# Side-chain changes in a nanobody against a DUF2188 domain-containing protein

The target, a DUF2188 domain-containing protein: MQTAKWDFQITQPEQDGDEWRIGYTLISPIAGVPSERIAIDERFHSAHGAIAEATRLAQIHVADLNGEAPTFERPSDSEVPFDKDQRF

The starting nanobody: EVQLVESGGGLVQPGGSLRLSCAASGFTFRVFSMSWVRQAPGKGLEWIGRINYRGTTDYNPSLKSLVTISRDNSKNTLYLQMNSLRAEDTATYYCARINSFGNNYFDIWGQGTTVTVSS

Computed backbone of the complex, before any changes:
């Protein structure tokens, strides 16, 4: 159980034609402060790619909210080329 | 505490150029898409364009040749570059935070900065 820290939950990927869309929910640790839904303004070519990027963004977001440096030095290779094209 | 503050507006001559800034605070700017919207006196809101968290832009086709949207995540700042300004570009310019999938739903707005294009 996380105490006094923001957390996140990835939303289910939704398919729209050949593309996928996704977001995440920020889960508030503070009574009276609501959780917040975040839409990712990006189109993905697979559900797995959508989930990976949503996880990366959510981790950046909660680290910032928790006053922490981003803790992931994960590779970003999977995102660079396909973000420049709707279709690869 | 979430705030967007536009600046850089003012009086400019026709044919001139102007760069507006939008300073963001109180939220994690780098993960949000952002938009510019304007409202000419006595008219409705006109969408100018948007920039997503990766820097990909999308513009109102009517304005695409006149404007460039950019962002600097290290300064939590959104920019609007406008060129070849005309009297019809006189308006209050707003920046806004997008929180919608594919739609221009703006959940946070700035106060606006006024641009007057007059000879």
């Amino acid at each position: 159980m996380q105490t006094a820290k923001w957390d996140f939950q990835i939303t289910q990927p939704e398919q729209d034609g050949d593309e996928w869309r996704i977001g995440y929910t920020l889960i508030s640790p503070i009574a009276g402060v609501p959780s917040e839904r975040i839409a990712i303004d990006e189109r993905f070519h697979s559900a797995h790619g959508a989930i990976a990027e949503a996880t990366r963004l959510a981790q950046i977001h909660v680290a910032d909210l928790n006053g922490e440096a981003p803790t992931f030095e994960r590779p970003s290779d999977s995102e660079v080329p396909f973000d420049k094209d709707q279709r690869f | 505490e979430v705030q967007l503050v536009e600046s850089g507006g003012g009086l400019v001559q026709p044919g001139g150029s102007l760069r507006l800034s939008c300073a963001a605070s109180g939220f994690t700017f780098r993960v949000f898409s952002m938009s510019w919207v304007r409202q000419a006196p006595g008219k409705g809101l006109e969408w100018i364009g948007r920039i997503n968290y990766r820097g990909t832009t999308d513009y109102n086709p009517s304005l695409k040749s006149l404007v460039t949207i950019s962002r600097d995540n290290s300064k939590n700042t959104l920019y609007l570059q406008m060129n070849s300004l005309r009297a019809e570009d006189t308006a209050t310019y707003y920046c806004a935070r997008i929180n919608s999938f594919g739609n221009n739903y703006f959940d946070i707005w700035g106060q606006g900065t006024t641009v007057t294009v007059s000879s």

The site on the target comprised strands bearing Arg21, Ile22 and Glu36 to Ala39, an acidic loop containing Asp41 and Glu42, and a helical face running from Glu53 to Leu65. Residues are numbered sequentially along each chain, without an antibody numbering scheme. All structures and binding effects described here were computed, not measured.

## Step 1: Tyr53His, Gly102Asp and Asn104Leu

In the starting binder, Tyr53 of CDR2 lay against target Ile40, Glu42, Glu53 and Leu57, hydrogen-bonding to Glu53. In CDR3, Gly102 grazed target Asp41 and Asn104 had no lasting contact. The combination was a predicted upgrade to binding and became the running best.

His53 hydrogen-bonded to both glutamates, Asp102 brushed target Arg21, and Leu104 remained free. The pose shifted, bringing binder Arg54 against target Glu42. Histidine may suit this acidic patch, although its contribution was not isolated.

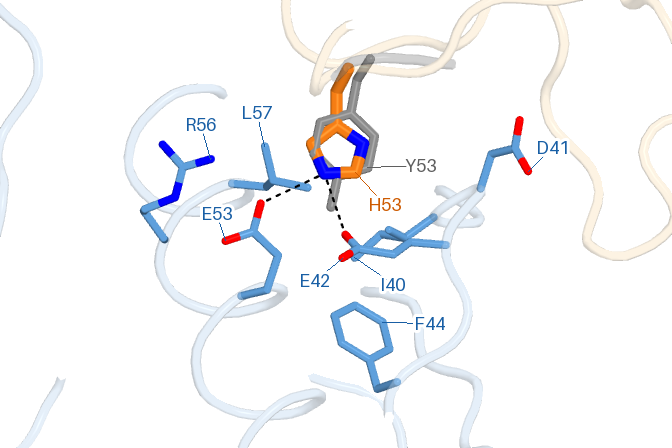
Tyr53His near target Glu42, Glu53 and Leu57, with the old side chain gray, the new one orange and target residues blue. Dashes in these pictures mark polar contacts in a single prediction; the discussion ignores those that don't recur across predictions.

## Step 2: Val31Trp, Phe32Val and Ser100Phe

In CDR1, Val31 rested on target Leu57, Ile60 and His61, and Phe32 on Ile38 and His61. Binder Ser100 just reached target Ala39. The variant's modelled grip loosened greatly, and it was discarded. No reliable pose emerged; tryptophan may have been too large to fit against the helix.

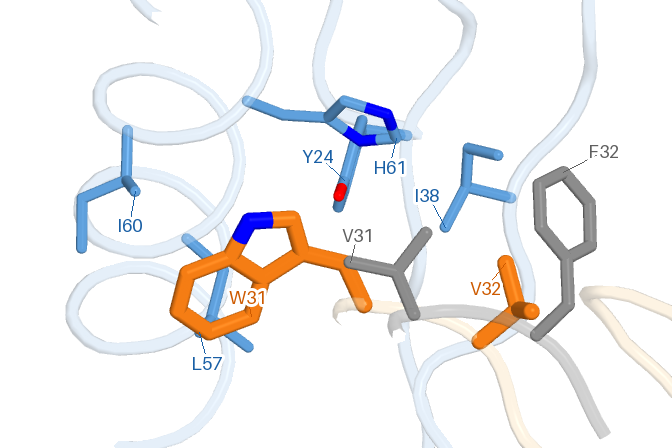
Val31Trp and Phe32Val near target Ile38, Leu57, Ile60 and His61.

## Step 3: Ser100Val

Binder Ser100, in marginal contact with target Ala39, was next changed alone. The model suggested lower affinity, so serine stayed. Val100 found no stable partner, and in the shifted pose binder Asn99 lost its hydrogen bonds to the target backbone while Phe101 left target Ile22. A branched side chain probably disturbed the alignment of CDR3.

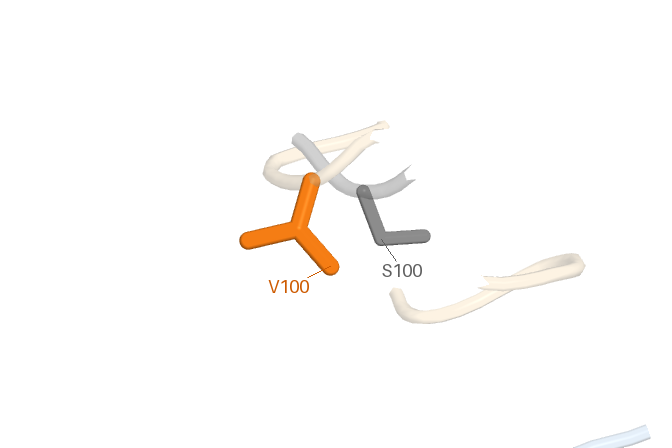
Ser100Val, with the old binder laid onto the new pose and no target residue close enough to draw.

## Step 4: Thr28His, Phe32Gly and Arg54His

Binder Thr28 touched target His61 and hydrogen-bonded to Asp64, Phe32 met target Ile38 and His61, and Arg54 formed salt bridges with target Glu42 and Glu53. Recognition was predicted to deteriorate sharply, and the running best stood. The variant could not be placed with confidence, plausibly because both nonpolar packing and charge pairing were sacrificed.

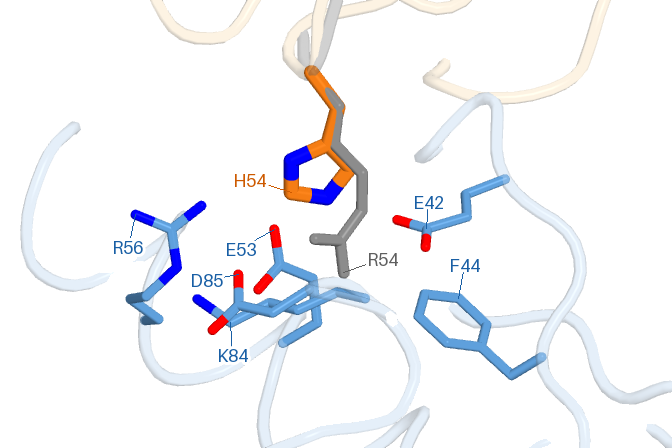
Arg54His on the earlier pose, near target Glu42, Glu53 and Arg56.

## Step 5: Phe32Met and Tyr105Ala

Binder Phe32 leaned on target Ile38 and His61, whereas Tyr105 had no persistent contact. The model expected binding to rise, and both changes were carried forward. Met32 retained only the Ile38 contact, and Ala105 made none. Flexible methionine may fit more comfortably, but the contacts do not explain the gain.

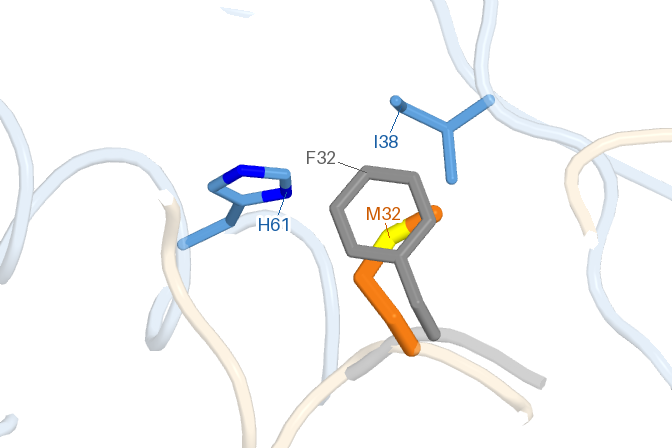
Phe32Met beside target Ile38 and His61.

## Step 6: Thr28Asn, Arg54Leu and Phe101Tyr

Binder Thr28 engaged target His61 and Asp64, Arg54 paired with target Glu42 and Glu53, and Phe101 covered target Arg21, Ile22 and Ala39. The mutant's predicted binding was much diminished, and it was set aside. No dependable pose was found. Leucine cannot form salt bridges, which may account for part of the loss.

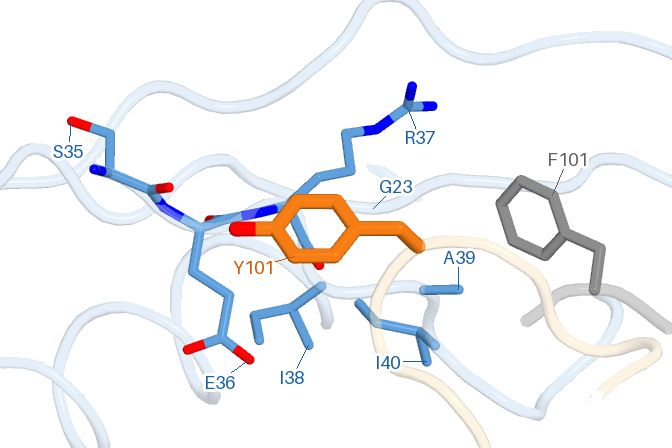
Phe101Tyr on the earlier pose, near target Gly23, Arg37 and Ala39.

## Step 7: Arg30Lys, Ser33Arg and Asn52Ile

Binder Arg30 lay on target Ile60, while Ser33 and Asn52 hydrogen-bonded to target Asp41, the latter to its backbone. These changes were a severe predicted downgrade and were dropped. The binding geometry was unresolved, but larger side chains may have crowded Asp41 despite arginine's complementary charge.

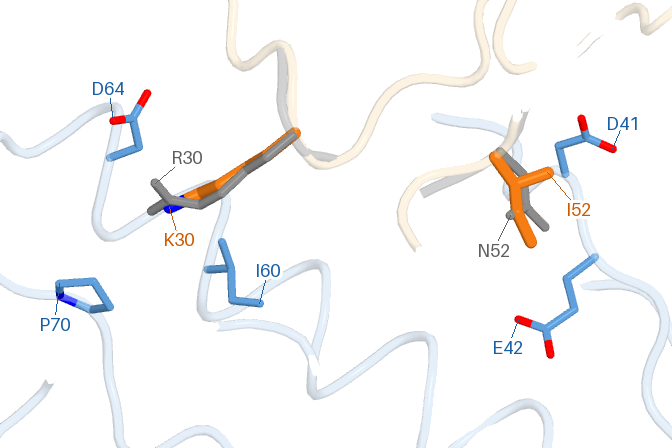
Arg30Lys and Asn52Ile on the earlier pose, near target Asp41, Glu42 and Ile60.

## Step 8: Thr28Tyr, Ser33His and Asn99Val

The original binder residues all made hydrogen bonds to the target: Thr28 to Asp64, Ser33 to Asp41, and Asn99 to the backbone of Arg37 and Ala39. The computed grip slackened markedly, leaving the running best in place. No trustworthy pose resulted. Valine's side chain cannot hydrogen-bond, and the new rings may have fitted poorly.

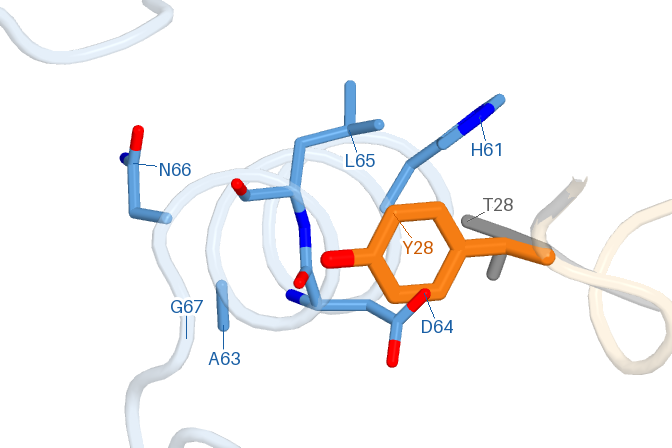
Thr28Tyr on the earlier pose, near target His61, Asp64 and Leu65.

## Step 9: Arg50Trp, Asn52Arg and His53Glu

Binder Arg50 formed a salt bridge with target Asp41, Asn52 held that residue's backbone, and His53 bonded to target Glu42 and Glu53. The model put affinity far lower than before, and the variant was rejected. Its placement was uncertain. Losing the salt bridge and setting a carboxylate among glutamates were both likely penalties.

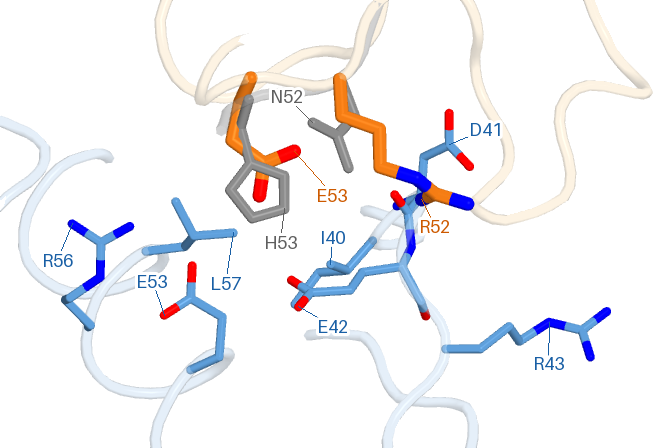
His53Glu and Asn52Arg on the earlier pose, near target Asp41, Glu42 and Glu53.

## Step 10: Ile98Glu

Binder Ile98 only skimmed target Asp41. With glutamate there, recognition was expected to deteriorate greatly, so isoleucine remained. Glu98 placed negative charge near Asp41, and the repulsion probably outweighed new contacts from binder Arg30 to target Pro70 and from the Phe101 backbone to target Arg21.

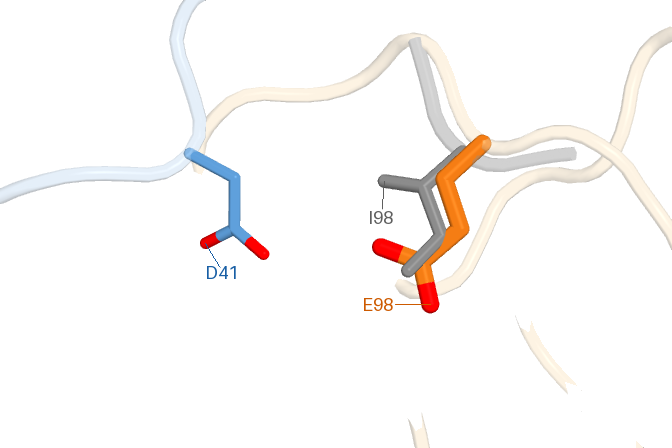
Ile98Glu beside target Asp41.

## Step 11: Thr28Asn, Met32Gln and Phe101Tyr

Binder Thr28 met target His61 and Asp64, Met32 touched target Ile38, and Phe101 lay across target Arg21, Ile22 and Ala39. The model expected binding to fall steeply, and nothing was retained. Without a credible pose the cause remained unclear, though added polarity at nonpolar contacts may have contributed.

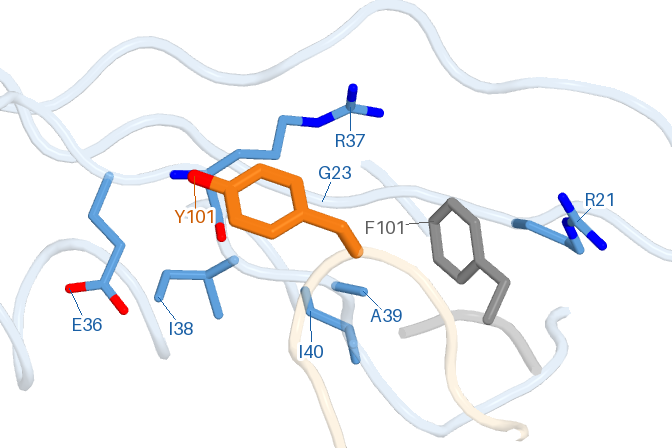
Phe101Tyr on the earlier pose, near target Arg21, Gly23 and Ala39.

## Step 12: Phe101Leu

This change removed only the binder's ring over target Arg21, Ile22 and Ala39. Predicted binding was diminished, and phenylalanine was kept. The pose moved, and Leu101 made a backbone hydrogen bond to Arg21 but lost the packing. The strand surface appeared to need a broad ring as well as hydrophobicity.

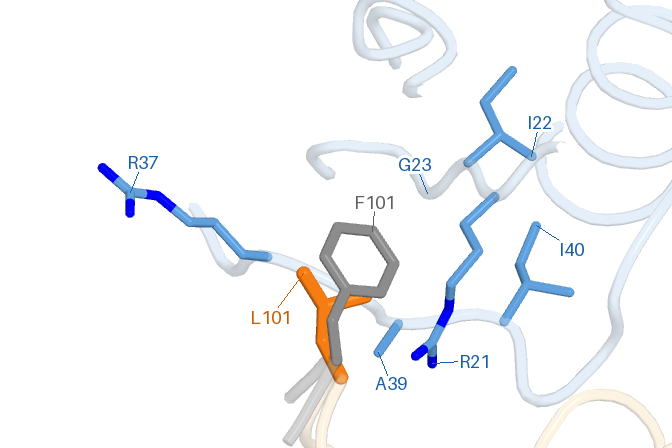
Phe101Leu near target Arg21, Ile22 and Ala39.

## Step 13: Asn103Pro

Binder Asn103 had no sustained contact with the target. Proline was a computed upgrade and joined the running best. The pose shifted, yet Pro103 also lacked a steady partner, so contacts offer no explanation. Proline may have restrained CDR3 in a favorable shape.

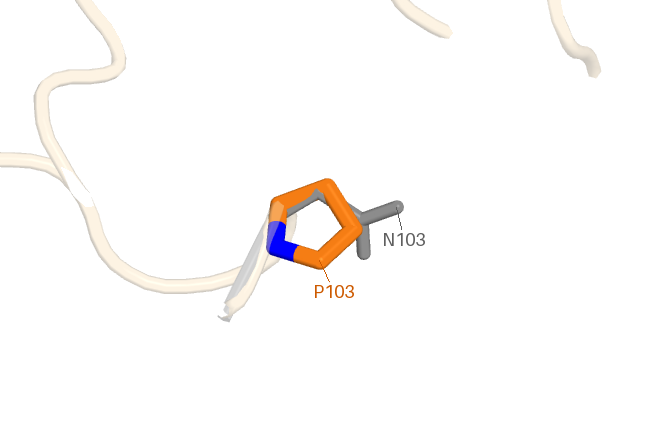
Asn103Pro, with the old binder laid onto the new pose and no target residue within drawing range.

## Step 14: Ser33Asp and Arg50Tyr

Binder Ser33 and Arg50 held target Asp41 by a hydrogen bond and a salt bridge, respectively. The modelled grip loosened drastically, and neither change was kept. No convincing pose was obtained, consistent with removing a positive charge and adding a negative one beside an aspartate.

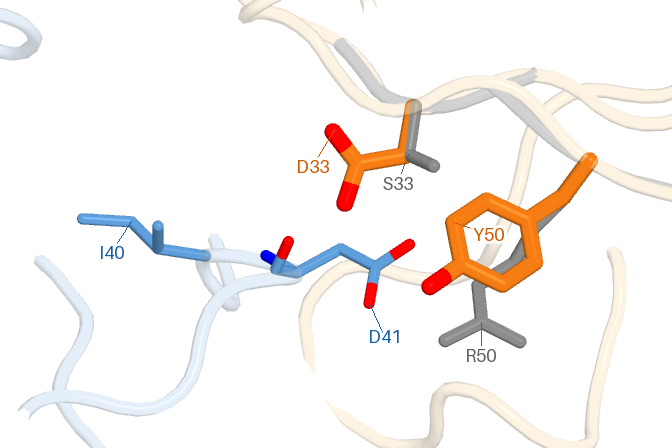
Arg50Tyr and Ser33Asp on the earlier pose, near target Ile40 and Asp41.

## Step 15: Thr28Ile and Phe101Tyr

Binder Thr28 touched target His61 and bonded to Asp64, while Phe101 rested on target Arg21, Ile22 and Ala39. The model suggested much lower affinity, and the running best was unchanged.

Ile28 extended its packing to target Leu65 but lost the hydrogen bond. Tyr101 kept its packing and bonded to the backbone of target Gly23. As the pose shifted, binder Arg30 gained a salt bridge to target Asp64, but Val31 left target Ile60 and Asn99 left target Ile38. The gains apparently failed to offset the losses, though neither change can be blamed alone.

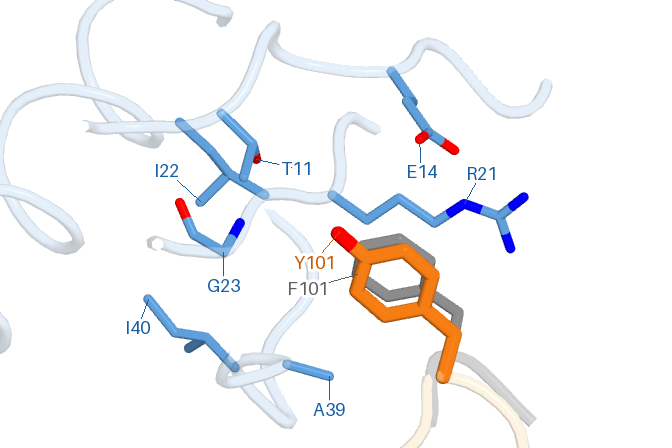
Phe101Tyr near target Arg21, Ile22, Gly23 and Ala39.

## Step 16: Ser33Asn and Ile108Asn

Binder Ser33 hydrogen-bonded to target Asp41, and Ile108 had no regular contact. Recognition was predicted to worsen substantially, and the pair was discarded. Asn33 still touched Asp41 but bonded instead to the backbone of target Ala39. The altered pose separated binder Met32 from target Ile38 and broke the salt bridge from binder Arg97 to target Glu36. The redirected bond may have displaced the binder, although Asn108 could have acted indirectly.

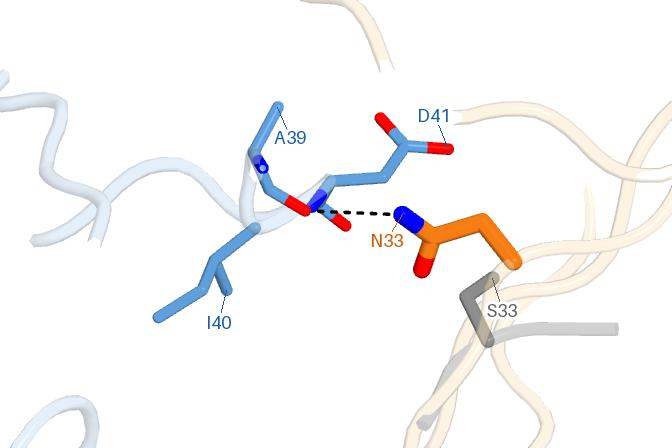
Ser33Asn near target Ala39, Ile40 and Asp41.

## The resulting design and its interface

The best design combined Tyr53His, Gly102Asp, Asn104Leu, Phe32Met, Tyr105Ala and Asn103Pro. It ranked far above the start in predicted binding, with a confidently modelled interface.

Its sequence: EVQLVESGGGLVQPGGSLRLSCAASGFTFRVMSMSWVRQAPGKGLEWIGRINHRGTTDYNPSLKSLVTISRDNSKNTLYLQMNSLRAEDTATYYCARINSFDPLAFDIWGQGTTVTVSS

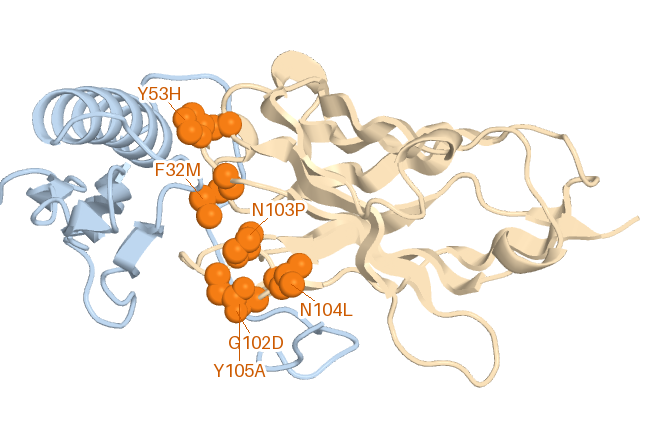
The final complex, with the target pale blue, the binder pale orange and side chains that differ from the start as orange spheres.

The predictions favor polar and positive side chains around target Asp41, Glu42 and Glu53: a small hydrogen-bond donor at binder position 33, together with Arg50, Asn52, His53 and Arg54. Against the helix, they favor the hydroxyl of Thr28 and compact, nonpolar Val31. Along the strands, the preferred binder has Met32 on target Ile38, Arg97 paired with target Glu36, Asn99 bonding to the backbone and an aromatic Phe101, supported by small Ser100 and rigid Pro103.

Single changes argue most directly against an acid at binder position 98, valine at 100 and leucine at 101. Combined changes suggest, less certainly, avoiding bulk at 31 and 33, replacement of Thr28, tyrosine at 101, and loss of the arginines facing the acidic patch.